The surface this nanobody covers combines a helix bearing phenylalanine, tryptophans and glutamates with neighbouring loops rich in acidic residues. It belongs to the target, an SMI1/KNR4 family protein from Actinomycetes.

Target sequence: MGHRTGNDEVLDIQDLWDDSPYALRDYVEDTPPTPELIAELEAELGGYRLPRSYVALMRAHNGGVPNRAFFPLPGVSSPDQATGVAVNGVYGIGRTKPNSLGGEFGSRFWIEEWEYPDLGVYFADTPSAGHDMLAFDYRAHGRTGEPTVVHVDQEDDFRVTPLAENFTAFVRGLVEWRGRARAGTKP

Starting nanobody: QVQLQESGGGLVQAGGSLRLSCTTSGFTFKRYGMSWFRQAPGEEREFVGEITSSGRRTRYADSVKGRFTISRDNAKNTFYLQMNSLKTEDTAVYYCARSDPKSLRGYYESLYGPWGQGTQVTVSS

Co-folded model of the target and the binder:
């Protein structure tokens, strides 16, 4: 919780990351991304400009497993079952970790090898181990515009579901995950 | 429920060929990768090769590259291993497994499965 009012709301997400050995091994790049690396990856990933809020967060902590790992979806839910998307980790801007934008399971892997639609940049994964993914969707505002955040479900013919208007809204919308699905897919 | 059944194993002379099949049911076959593993007596289970859901990409262990070919028929829910130029060290029980996308690169072995019952391949000299 911030001790000031105004424009320091980034500090209110201080407990965002779970720095377990698993997260450090597979998600968290060792260094913040340089402007040169950002530009290289933007070009490699299809000319999509990464959201400034995402870049800022990755510069502070480059990839990771969020403590709040569930994004609720609007619609009918019961107290015992929430409708929404579980998040395993957020990809960092880098090339060395498997779960990074330029890593082994980076955005191009999903598009080129698993035929995920090329609507933007796949930046976060789920406990399904690749049967659904989270992406920055540039279709509404173009490759250099502000993307929305969407869920893409490979098992439902790559159905695209909007989650949030932008990355900041996505992160702020994450809540604690109370299901067993998160635990069942982590190595 | 998910079921996998291997077949096509048997006894063959060194230098010969066999074709293994893995018939599947209980899941949407075209949405998953598939892998072959093998296990010789007293040894750990060894990766042989894998194929993506579309069938467009394959990867093989170095010990079998150039001799073994993996393919799939999504219309028949069936996955194949063509083994040529067989050697006595290829003697093992061969298993097929369903693979999640991330398991296809060998990064997360715990993401393979379920497994078939296996089919014995014996290569005599």
């Amino acid at each position: 919780m911030g001790h000031r009012t105004g424009n320091d709301e980034v500090l209110d997400i201080q407990d965002l990351w779970d720095d377990s050995p698993y997260a450090l091994r597979d998600y968290v790049e060792d260094t913040p991304p340089t402007p040169e690396l950002i530009a290289e990856l933007e070009a490699e990933l299809g000319g999509y400009r990464l959201p400034r809020s995402y870049v800022a967060l990755m510069r502070a902590h480059n990839g990771g497993v969020p403590n709040r790992a569930f994004f609720p979806l609007p619609g009918v839910s019961s107290p015992d079952q929430a409708t929404g998307v579980a998040v395993n980790g957020v990809y960092g801007i880098g090339r060395t970790k498997p779960n990074s934008l330029g890593g082994e399971f980076g955005s191009r892997f999903w598009i080129e090898e698993w035929e995920y639609p090329d609507l933007g940049v796949y930046f976060a994964d789920t406990p399904s181990a690749g049967h659904d993914m989270l992406a920055f969707d540039y279709r509404a505002h173009g490759r250099t515009g502000e993307p929305t955040v969407v869920h893409v479900d490979q098992e439902d013919d790559f159905r695209v579901t909007p989650l949030a208007e932008n990355f900041t809204a996505f992160v702020r919308g994450l809540v604690e995950w109370r299901g067993r699905a998160r635990a069942g897919t982590k190595p | 429920q998910v079921q996998l059944q291997e077949s096509g194993g048997g006894l063959v002379q060194a230098g010969g060929s066999l074709r293994l099949s893995c018939t599947t049911s209980g899941f949407t076959f075209k949405r998953y990768g598939m892998s072959w593993f093998r296990q010789a007596p007293g040894e750990e289970r060894e990766f042989v090769g894998e194929i993506t859901s579309s069938g467009r990409r394959t990867r093989y262990a170095d010990s079998v590259k150039g001799r073994f070919t993996i393919s799939r028929d999504n219309a028949k829910n069936t996955f194949y291993l063509q083994m040529n130029s067989l050697k006595t060290e290829d003697t093992a029980v061969y298993y097929c497994a369903r693979s999640d996308p991330k398991s296809l690169r060998g990064y997360y072995e715990s993401l393979y499965g379920p497994w078939g019952q296996g089919t014995q391949v014996t290569v005599s000299s």

Every structure here is a model, and every verdict on binding comes from a computed score rather than an experiment. Residues are numbered sequentially along each chain, not by an antibody scheme. Each candidate is made from, and compared with, the best design so far, called the incumbent.

## Candidate 1: R56K

R56K, in CDR2, leaves predicted binding about the same, and the starting design remains the incumbent. Arginine forms a salt bridge with target Glu115, whereas lysine only grazes it, suggesting that this bridge adds little.

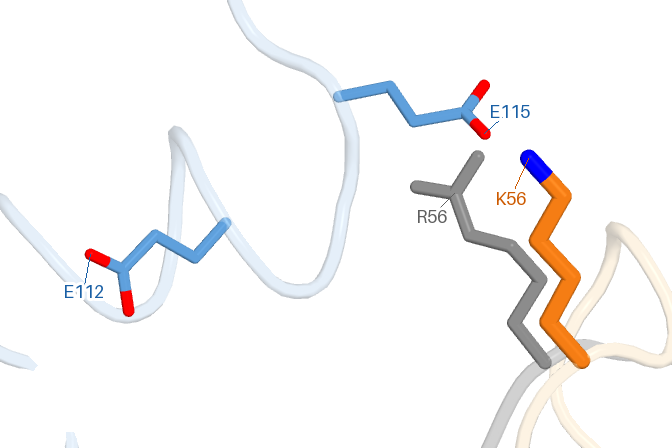
R56K beside target Glu112 and Glu115, with the old side chain gray, the new one orange and target residues blue. Each close-up shows one of several predicted models, with close polar atoms joined by dashes; some don't hold up in repeat predictions, and the text doesn't count them.

## Candidate 2: P101V

P101V, in CDR3, is far inferior by the score and is discarded. Proline nestles against target Trp110, Trp114, Gly130 and His131; with valine, the nanobody cannot be placed reliably. The proline ring probably supplies both a close fit and a constraint on the loop.

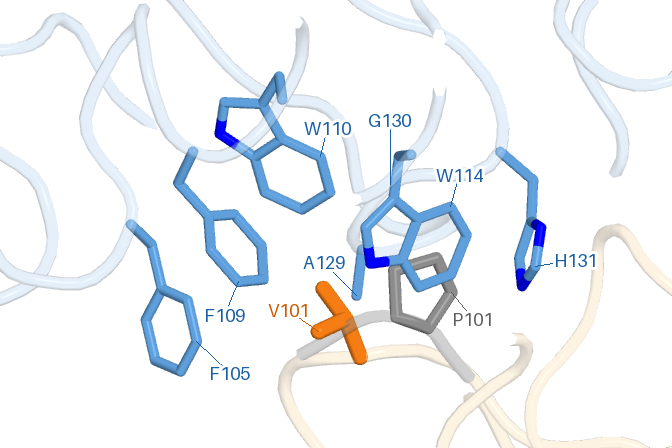
P101V among target residues including Trp110, Trp114, Gly130 and His131.

## Candidate 3: L104F

L104F is predicted to strengthen binding and becomes the incumbent. Leucine at this CDR3 position lies against target Trp114. Phenylalanine instead meets target Phe109, while binder Thr52 gains contact with Trp114 and binder Arg105 leaves target Phe105. A broad ring plausibly suits this aromatic patch better than a branched chain.

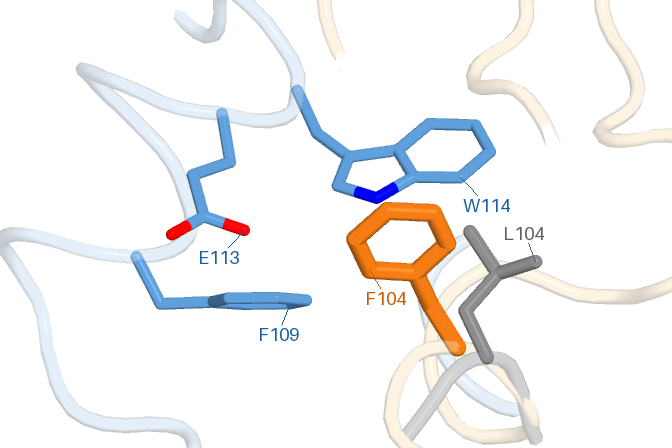
L104F with target Phe109, Glu113 and Trp114.

## Candidate 4: R31S

The CDR1 change R31S scores level with the incumbent and is not kept. Serine preserves the backbone hydrogen bond to target Gln154 but gives up arginine's other contacts with Gln154 and Glu155, along with its salt bridge to Asp157. The long side chain appears dispensable.

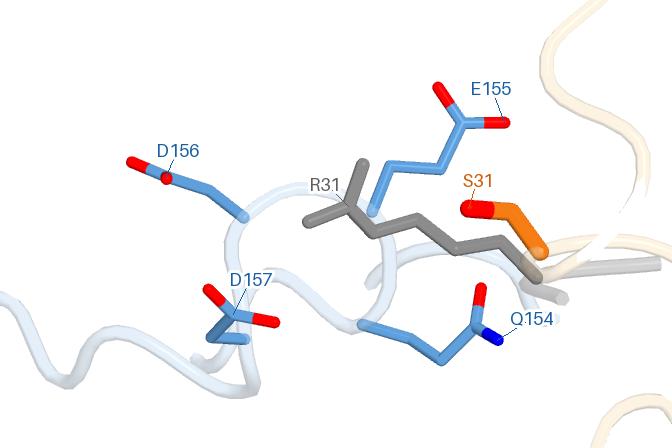
R31S beside the target stretch from Gln154 to Asp157.

## Candidate 5: L111F

With L111F, predicted binding is essentially unchanged, so leucine stays. Either residue at this CDR3 position rests on target Ala129. The larger ring finds no new partner, although binder Tyr108 gains packing against target Asp26.

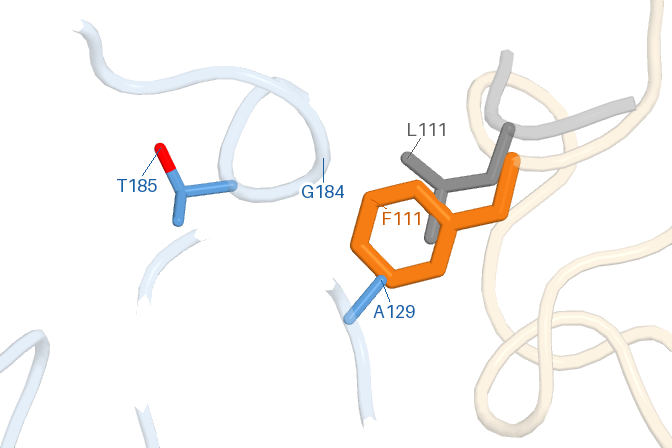
L111F near target Ala129, Gly184 and Thr185.

## Candidate 6: Y108T

Y108T is predicted to weaken binding greatly and is rejected. This CDR3 tyrosine hydrogen-bonds to target Asp26 and leans on Phe105, while the threonine variant yields no trustworthy binding geometry. Threonine also has a hydroxyl but is probably too short to serve both partners.

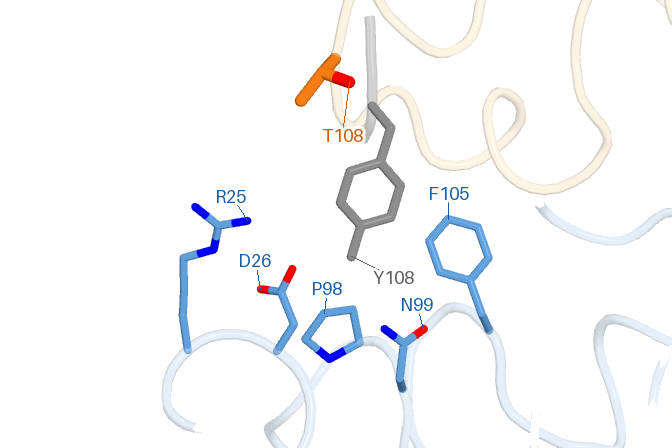
Y108T, laid onto the earlier design's pose, near target Asp26, Asn99 and Phe105.

## Candidate 7: R57Y

Far superior by the score, R57Y joins L104F in the incumbent. Arginine at this CDR2 position lies against target Glu113. Tyrosine keeps that contact, extends over Glu112 and hydrogen-bonds to its backbone. Elsewhere, binder Tyr108 gains packing with target Asp26 and Pro187, and binder Tyr107 loses target Glu104. Covering the glutamates with a ring while engaging the main chain may be worth more here than an opposite charge.

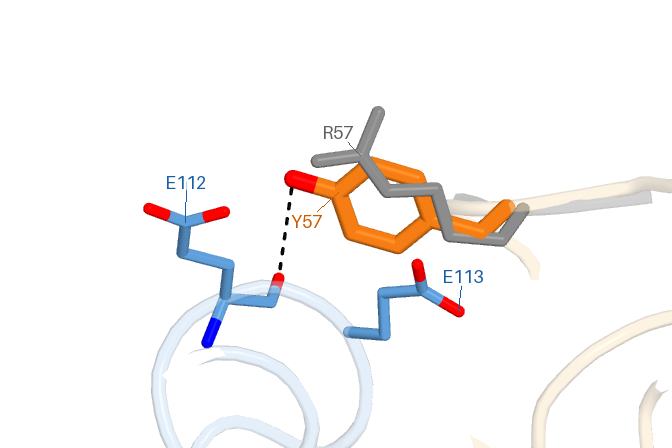
R57Y with target Glu112 and Glu113.

## Candidate 8: R105G

R105G is inferior by the score and is dropped. The CDR3 arginine forms salt bridges with target Glu104 and Glu113 and lies against Phe109. Glycine makes no lasting contact, and binder Ser54 loses its hydrogen bond to target Glu115. Lost charge pairing, lost packing and a looser loop could all contribute.

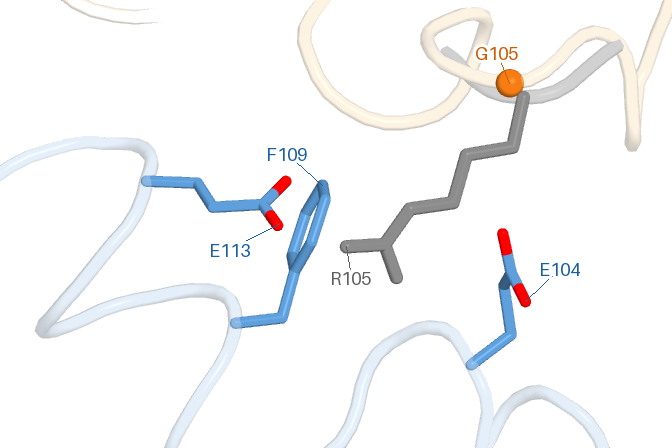
R105G with target Glu104, Phe109 and Glu113.

## Candidate 9: T52R

Predicted binding weakens sharply with T52R, and the incumbent stands. Threonine in CDR2 touches target Trp114. Arginine retains this and adds packing, a salt bridge and a hydrogen bond with target Glu113, while binder Tyr108 loses target Pro187. These mostly added contacts do not explain the decline, though crowding might.

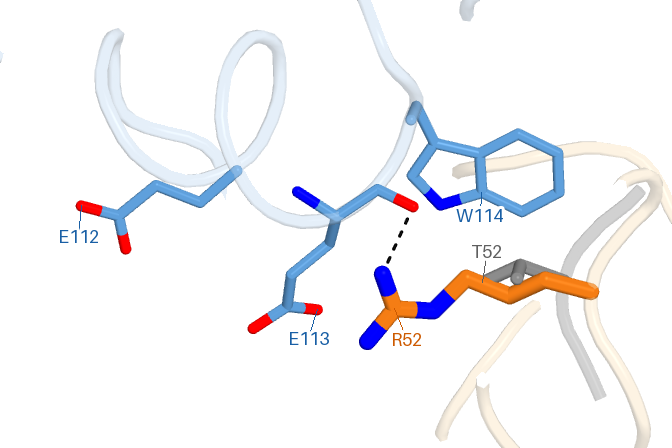
T52R beside target Glu112, Glu113 and Trp114.

## Candidate 10: S53V

S53V proves far inferior by the score, so serine is retained. Both residues contact target Trp114 from CDR2, but binder Arg105 and Tyr108 lose packing against target Glu104 and Pro187, respectively. Valine's branching may fit poorly beside the tryptophan, although the local contacts reveal no clear cause.

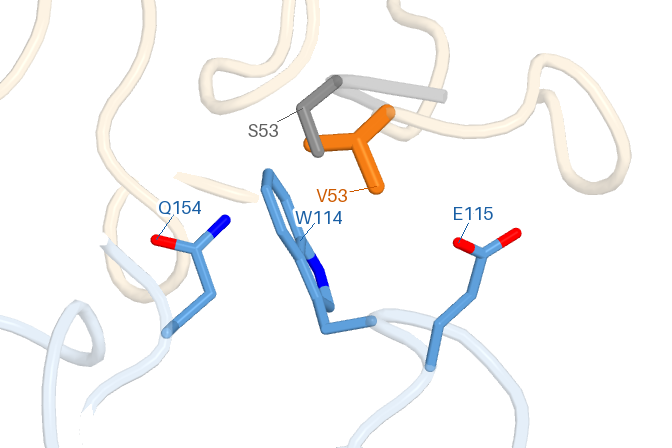
S53V near target Trp114, Glu115 and Gln154.

## Candidate 11: S103A

S103A is superior by the score and is carried forward. Neither serine nor alanine at this CDR3 position touches the target consistently, so contacts cannot account for the gain. An effect on the loop's preferred shape is possible.

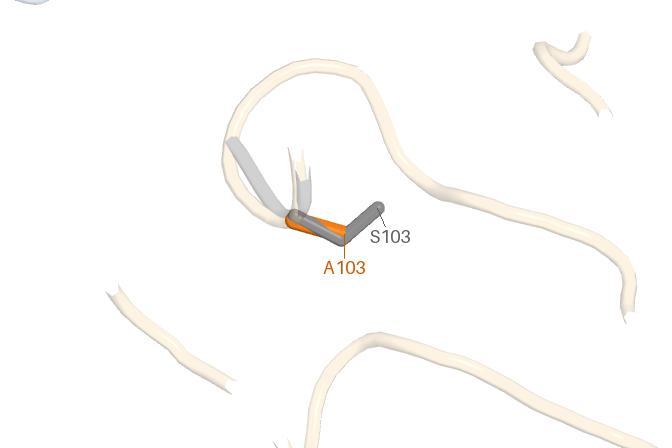
S103A, with no target residue close enough to be drawn.

## Candidate 12: T52Y

T52Y is predicted to weaken binding severely and is set aside. Tyrosine reaches beyond threonine's partner, target Trp114, to Phe109 and Glu113. Meanwhile, binder Phe104 loses Trp114, which it touches in the incumbent, and binder Asp100 and Arg105 lose contacts with target Ala129 and the Glu104 backbone, respectively. Together with T52R, this suggests that position 52 has little room for bulk.

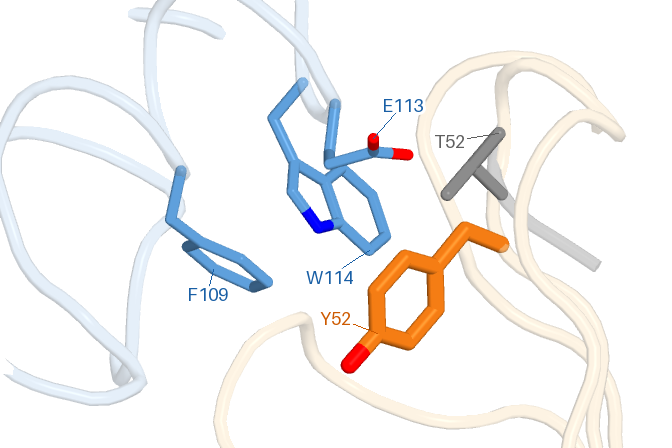
T52Y with target Phe109, Glu113 and Trp114.

## Candidate 13: K102G

The CDR3 change K102G is far inferior by the score, and lysine stays. Its amine pairs with target Asp125 and hydrogen-bonds to Asn99, while its chain runs along Phe105, Trp110 and Ala129. Glycine keeps only the backbone hydrogen bond to Ala129. The nanobody shifts, and new CDR2 contacts with target Glu113 apparently cannot compensate for the vacated site.

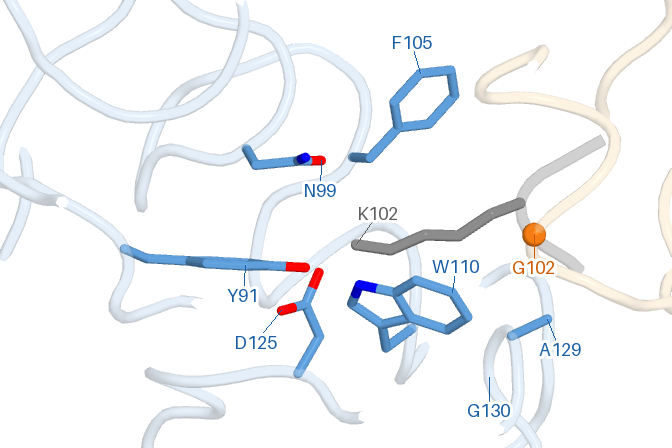
K102G among target residues including Asn99, Phe105, Trp110, Asp125 and Ala129.

## Candidate 14: D100P

D100P brings a large loss in predicted binding and is not adopted. Proline still touches target Ala129 but lacks aspartate's hydrogen bond to His131. Binder Ser54, Arg105 and Tyr108 also lose hydrogen bonds, so the rigid ring may distort CDR3 and unsettle the wider interface.

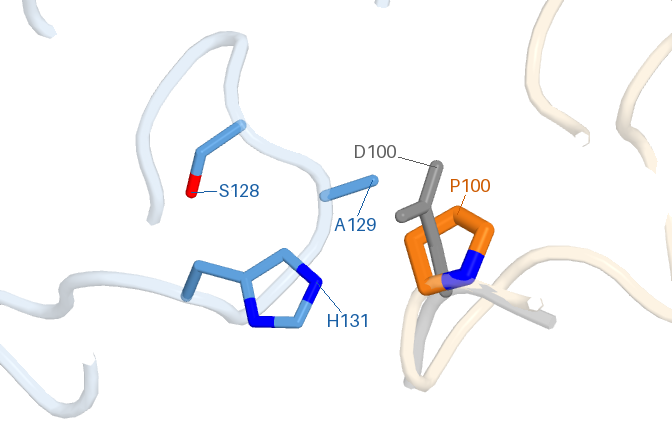
D100P beside target Ser128, Ala129 and His131.

## Candidate 15: S110V

S110V is about equal by the score, leaving the incumbent in place. The CDR3 serine has no regular target partner. Valine reaches Pro187 at the target's C-terminus, a contact that seems to offer little.

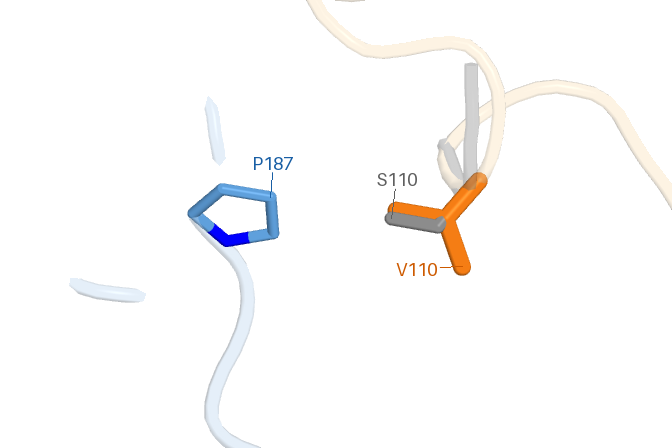
S110V with target Pro187.

## What the target wants from a binder

The best design carries R57Y+S103A+L104F. It is far superior to the start by the score, and its interface is predicted with confidence.

Final nanobody: QVQLQESGGGLVQAGGSLRLSCTTSGFTFKRYGMSWFRQAPGEEREFVGEITSSGRYTRYADSVKGRFTISRDNAKNTFYLQMNSLKTEDTAVYYCARSDPKAFRGYYESLYGPWGQGTQVTVSS

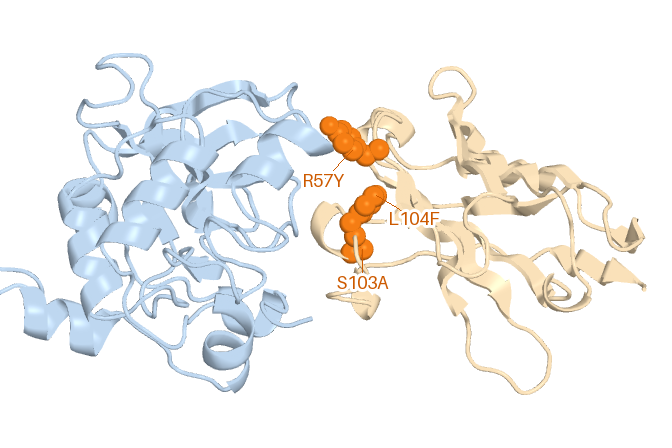
The final complex, with the target pale blue, the binder pale orange and side chains that differ from the start as orange spheres.

The predictions favor a CDR3 that combines close packing with well-placed polar groups. Binder Pro101 fits against the target's tryptophans, and Lys102 reaches past aromatic rings to target Asp125. Binder Asp100 hydrogen-bonds to target His131, Arg105 pairs with the target's glutamates, and Tyr108 spans target Asp26 and Phe105. Around this core, the preferred binder residues are tyrosine at 57, alanine at 103 and phenylalanine at 104, which rests on target Trp114 in the final model.

The predictions also favor keeping binder Thr52 and Ser53 small, while positions 31, 56, 110 and 111 tolerate the changes tried. They argue against adding bulk at 52 or 53, shortening the long CDR3 anchors, removing proline from 101 or introducing it at 100. Although this surface is acidic, an extra salt bridge does not guarantee stronger predicted binding.